Q: The target is endoribonuclease YbeY from Clostridia: MRSFIRAAIIETLSYEQFPDECEISVTLTDNAGIKALNSQYRGKDKETDVLSFPLIDGEYTDDDLVDGCLPVGDIVISLEKAREQATELGHGINEEVAFLCVHSTLHLLGYDHETSPEDEQDMFFRQNEIMKKFRKQDRK

The starting design is an 89-residue minibinder: NEVVVDANGNTEYYRVGNVPLILNFELEGGLSVAQRLRFVFRMLYKEVRRLRKAGVKLTEEDIARIAEEMIEELIEAIEKEEEEAEEQQ

Where does it sit?

A: Every structure and outcome here is a computational prediction, and none comes from an assay. The binder's third strand pairs with the target strand around I24 and V26, extending the sheet, while its side chains meet the target helix carrying R2 and R6. The following binder loop passes target T29 and D30. The binder's first helix covers hydrophobic target residues L37, F53 and L55 and reaches the target's acidic E23, D64 and D74.

Q: The starting design is the running best. How does substituting F39->M and K53->P in the binder change affinity?

A: The prediction is that it falls. Binder F39 rests against target L37, F53, D74 and V76; methionine gains target Y41 but loses L37 and V76. The ring may fill this patch better, though proline, which removes a faint contact with target E59, could also disturb the helix.

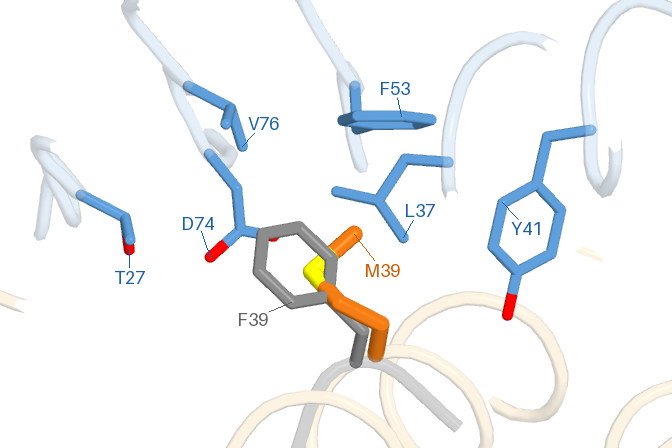
Binder F39->M, with the old side chain gray, the new one orange, and target residues including L37, Y41, F53 and V76 blue. Throughout, dashed lines are the polar contacts of just the one model drawn; only those that persist from model to model count as bonds in the text.

Q: Would swapping the running best for the G30->N, R36->Y variant improve our hit?

A: No, it is a large predicted setback. Binder loop residue 30 loses its backbone hydrogen bond to target D30. In the first helix, tyrosine lies against target A36 and L37 instead of hydrogen bonding to Q40. Either lost bond could matter.

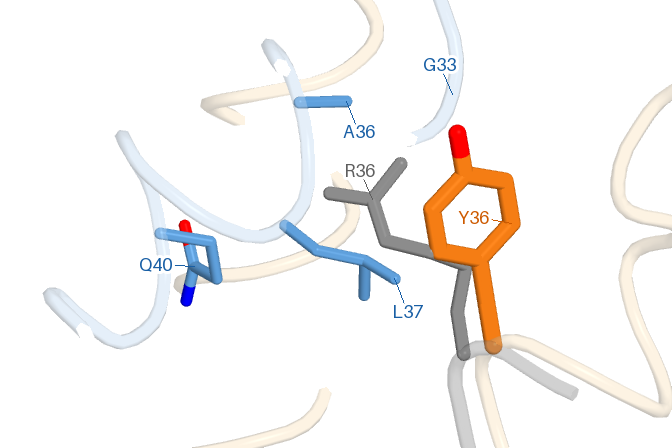
Binder R36->Y beside target G33, A36, L37 and Q40.

Q: What would you expect from F39->V with L74->P?

A: Expect much weaker binding. No reliable pose emerges, so contacts cannot explain it. Valine may be too short for the patch under binder F39, and proline may break the second helix, where binder L74 only grazes target Q40.

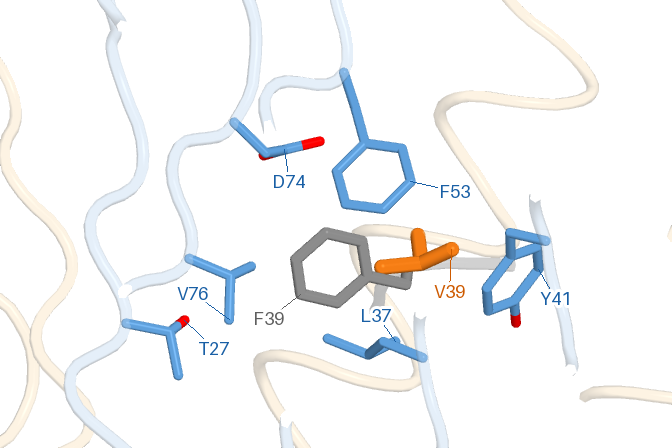
Binder F39->V with target L37, F53, D74 and V76.

Q: Is the binder improved by G29->N, R38->K and M43->Q?

A: It appears not; predicted binding hardly changes. Binder N29 keeps the backbone bond to target D30. Lysine preserves arginine's hydrogen bond to target S25 and salt bridge with D74, adding a bond to T27. Glutamine stays against target Y41 but leaves F53. Most of the original chemistry survives, which may explain the tolerance.

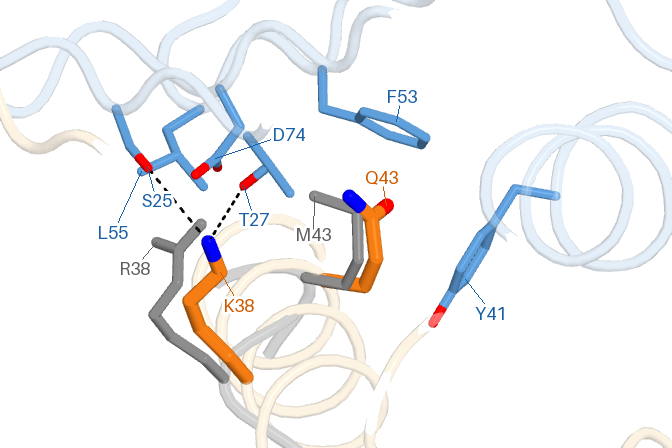
Binder R38->K and M43->Q among target S25, T27, Y41, F53 and D74.

Q: Choose one label for L23->F, L27->K and A77->Q: beneficial, detrimental or neutral.

A: Detrimental, as modelled. On the pairing strand, phenylalanine keeps target I5 and V26 and trades R2 for R6. Lysine gives up the loop leucine's contacts with target L28, T29 and L79, while binder position 77 stays peripheral. The trial cannot separate the larger strand residue from the charged loop residue.

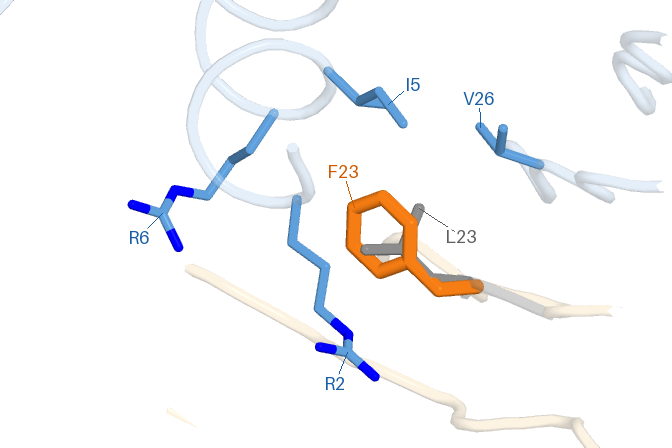
Binder L23->F near target R2, I5, R6 and V26.

Q: How do N18->K and R36->N change affinity?

A: They lower predicted affinity. Binder loop residue 18 moves from brushing target E21 to resting on D20. The shorter asparagine at 36 loses the bond to target Q40, and binder L27 and L31 shed some packing. Both replacements of R36 so far accompany setbacks, hinting that its reach matters.

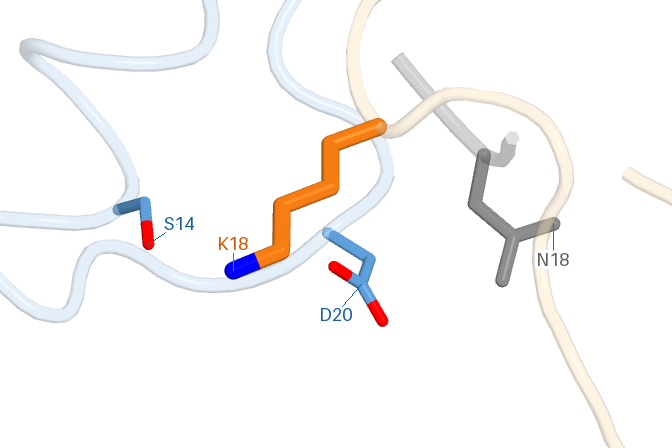
Binder N18->K with target S14 and D20.

Q: Would a variant with E28->A, V40->I and K46->H improve on the running best?

A: No, the computed setback is large, and there is no dependable pose to interpret. Binder E28 and V40 only skim the target, whereas K46 hydrogen bonds to the backbone of target P54 and lies against L55. That makes the lysine's loss a plausible, unproven cause.

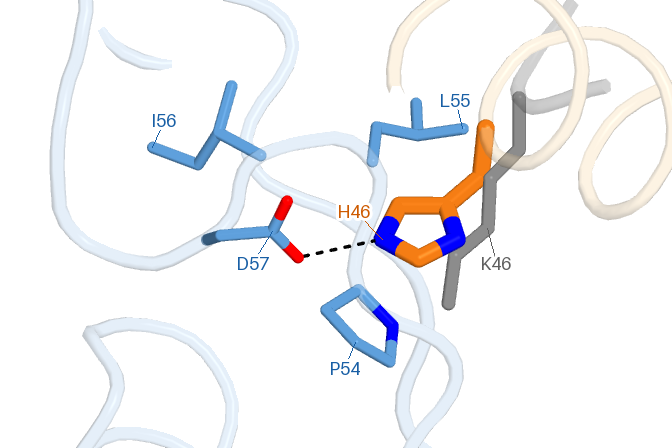
Binder K46->H with target P54, L55, I56 and D57.

Q: What should I expect if E26->S and E28->S are applied?

A: Expect roughly unchanged binding. Binder residue 26 holds target L28 and T29 through backbone hydrogen bonds, which serine retains, and residue 28 still only brushes target D30. Neither loop glutamate seems to need its charge.

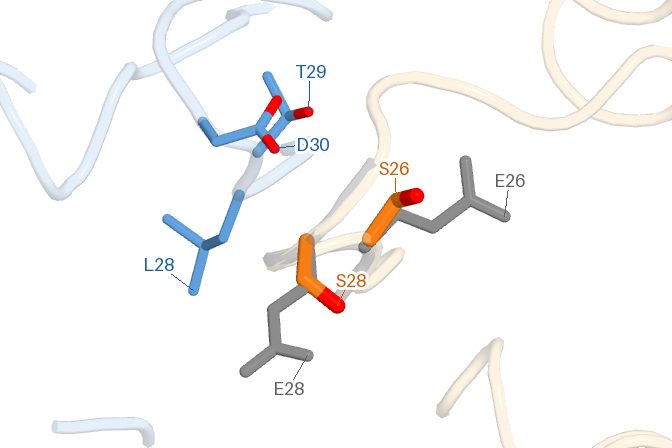
Binder E26->S and E28->S alongside target L28, T29 and D30.

Q: Is the binder improved by E26->L and L27->M?

A: It appears not; predicted binding worsens. Binder L26 stays paired with target L28 but loses the backbone bond to T29. Methionine makes no lasting contact where binder L27 meets target L28, T29 and L79. Hydrophobicity alone seems insufficient to seat this loop.

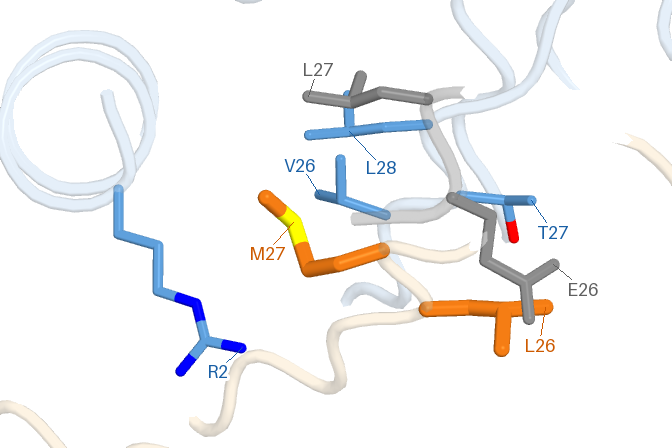
Binder E26->L and L27->M near target R2, V26, T27 and L28, with the old binder overlaid on the new pose.

Q: Which label fits L21->A, R36->K and R38->L: beneficial, detrimental or neutral?

A: Strongly detrimental, by prediction. Alanine gives up the strand leucine's packing against target R6 and I9, and lysine misses target Q40. Leucine at 38 cannot replace arginine's polar bonds to target S25 and D74. Separate parts of the interface change together, so no single substitution takes the blame.

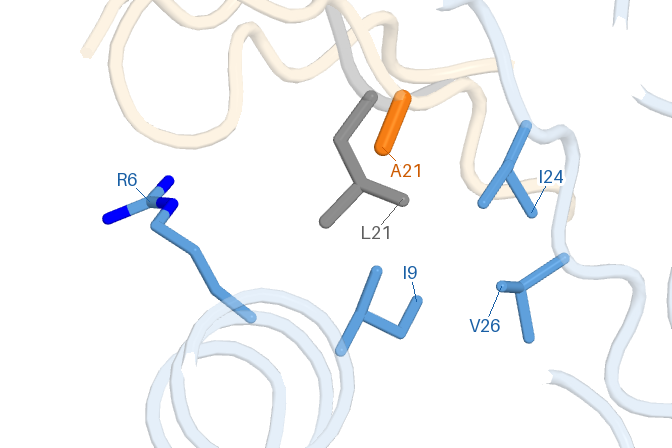
Binder L21->A facing target R6, I9, I24 and V26.

Q: What do L21->V, G29->Y and R38->Y do to affinity?

A: They leave it about the same in the prediction. Binder residue 21 shifts from target R6, I9 and I24 to I10, L13 and C22. Binder Y29 leans on target D30 in place of a backbone bond. Binder Y38 hydrogen bonds to target S25 and D74, suggesting that this position can do without charge if it keeps those partners.

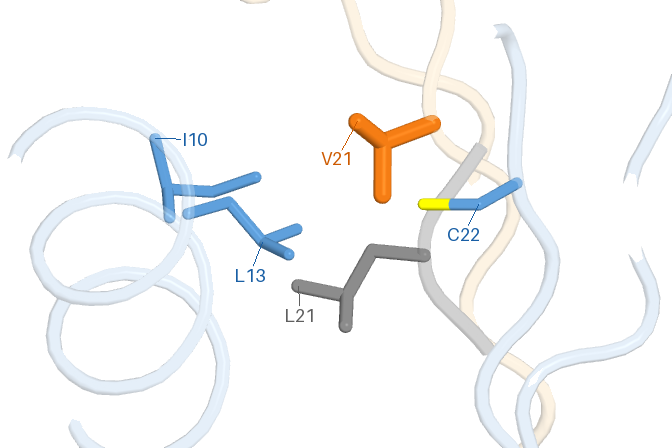
Binder L21->V with target I10, L13 and C22, the old binder superimposed on the new pose.

Q: Would swapping in P20->G and L21->A improve our hit?

A: No, it is a lateral change in predicted binding. Glycine loses proline's packing against target C22, E23 and C69, but keeps the backbone bond to I24 and adds one to C22. Alanine only grazes target I24. Better strand pairing may offset lost packing, or binder L21 may simply be dispensable.

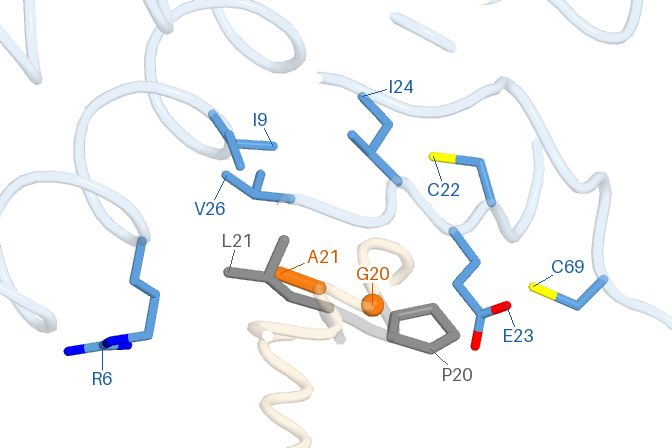
Binder P20->G and L21->A beside target R6, I9, C22, E23, I24 and C69.

Q: What would you expect with F25->L and K46->M?

A: Expect far weaker binding. At the end of the binder strand, leucine keeps target L28 but loses R2, whose charged group can favor an aromatic neighbor. Methionine settles against target Y41, F53 and P54, but cannot donate lysine's hydrogen bond to the P54 backbone. Either change could be costly.

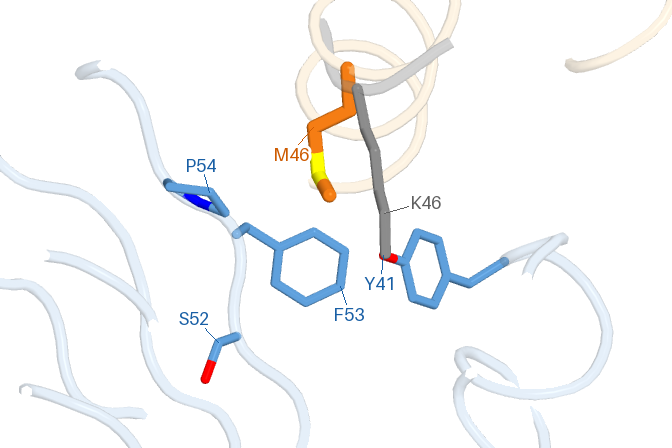
Binder K46->M near target Y41, S52, F53 and P54, with the old binder overlaid on the new pose.

Q: Is the binder improved by P20->H and E26->T?

A: It appears so; predicted binding strengthens, and this becomes the running best. Unlike proline, histidine has a backbone NH to donate. It adds pairing with target C22 and a hydrogen bond to E21 while retaining the old packing, and binder N18 also pairs with target C22. Threonine keeps the backbone bonds at 26 and adds a hydrogen bond to target T29. Both ends of the strand seem better secured, though neither substitution is isolated.

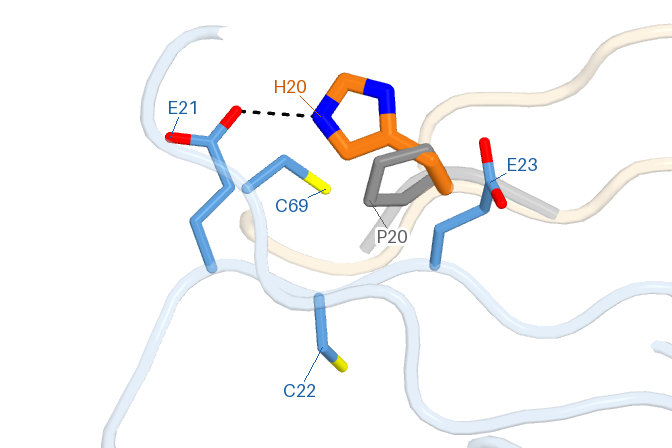
Binder P20->H with target E21, C22, E23 and C69.

Q: On that background, are H20->K, L21->V and I22->L beneficial, detrimental or neutral?

A: Detrimental, the prediction says. Lysine keeps the backbone pairing but loses histidine's hydrogen bond to target E21. Valine retains target I9 without R6, while leucine reproduces isoleucine's contacts. Since L21->V is tolerated in an earlier combination, losing histidine is a reasonable suspect, although leucine also favors strands less than isoleucine does.

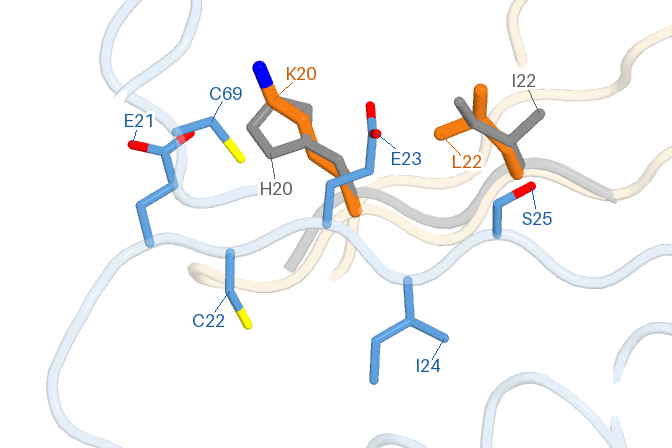
Binder H20->K and I22->L along target E21 through S25 and C69.

Q: How do N1->Q, Y14->H and N24->I change affinity?

A: They raise predicted affinity, and all three join the running best. Binder Q1 hydrogen bonds to target R6, where asparagine has no stable contact. On the second strand, histidine keeps tyrosine's packing against target R6, bonds to it and also touches R2. Binder I24 loses asparagine's hydrogen bonds to target S25 and T27 but keeps the backbone pairing and the packing on T27. The gain may reflect the bonds to target R6, isoleucine's preference for strands, or both. Binder L27 loses its packing here, so that loss alone may not explain earlier setbacks.

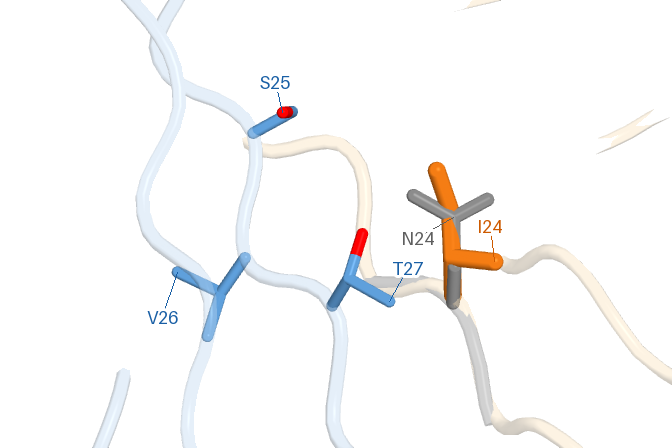
Binder N24->I across from target S25, V26 and T27.

Q: Would adding G29->P, E69->K and E82->A improve on the running best?

A: No, the modelled change is lateral, so they are not kept. Proline loses the loop's backbone bond to target D30, apparently at little cost. Binder positions 69 and 82, in the second helix, have no persistent target contact before or after.

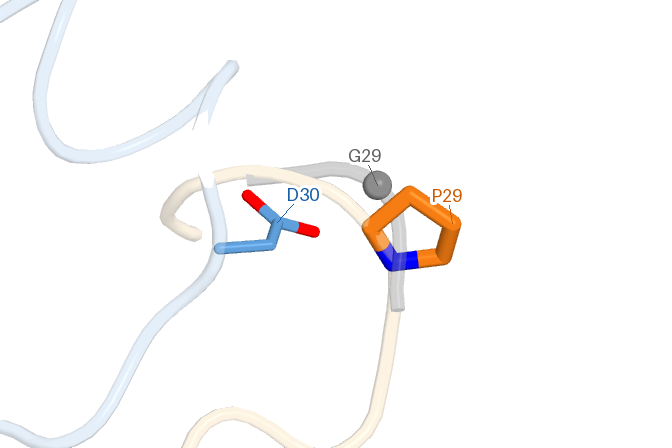
Binder G29->P next to target D30.

Q: Which design is best overall?

A: The one carrying N1->Q, Y14->H, P20->H, N24->I and E26->T. It is predicted to bind far better than the start, with a confidently modelled interface: QEVVVDANGNTEYHRVGNVHLILIFTLEGGLSVAQRLRFVFRMLYKEVRRLRKAGVKLTEEDIARIAEEMIEELIEAIEKEEEEAEEQQ

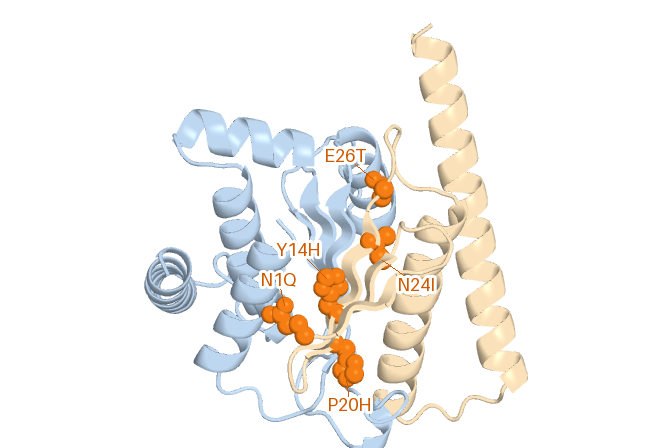
The whole final complex, with the target pale blue, the binder pale orange and side chains that differ from the start as orange spheres.

Q: What does this target want from a binder?

A: The predictions favor a strand paired along target C22 to L28, with binder H20 and T26 adding hydrogen bonds at its ends and I22, L23, I24 and F25 supplying hydrophobic packing between them. They also favor polar partners for target R6, such as binder Q1 and H14.

On the binder's first helix, they favor an aromatic F39 over the hydrophobic patch, a long R36 reaching target Q40, a hydrogen bond donor at 38 for target S25 and D74, and K46 for the backbone of target P54. Binder R42 and R49 meet target acids and Y45 covers target L55 and I56, though no trial varies them.

Binder positions 21, 28 and 29 appear more forgiving. The predictions discourage prolines in the helices, smaller residues at 25 or 39, and nonpolar replacements at 38 or 46. Because every trial combines substitutions, each of these preferences remains an inference.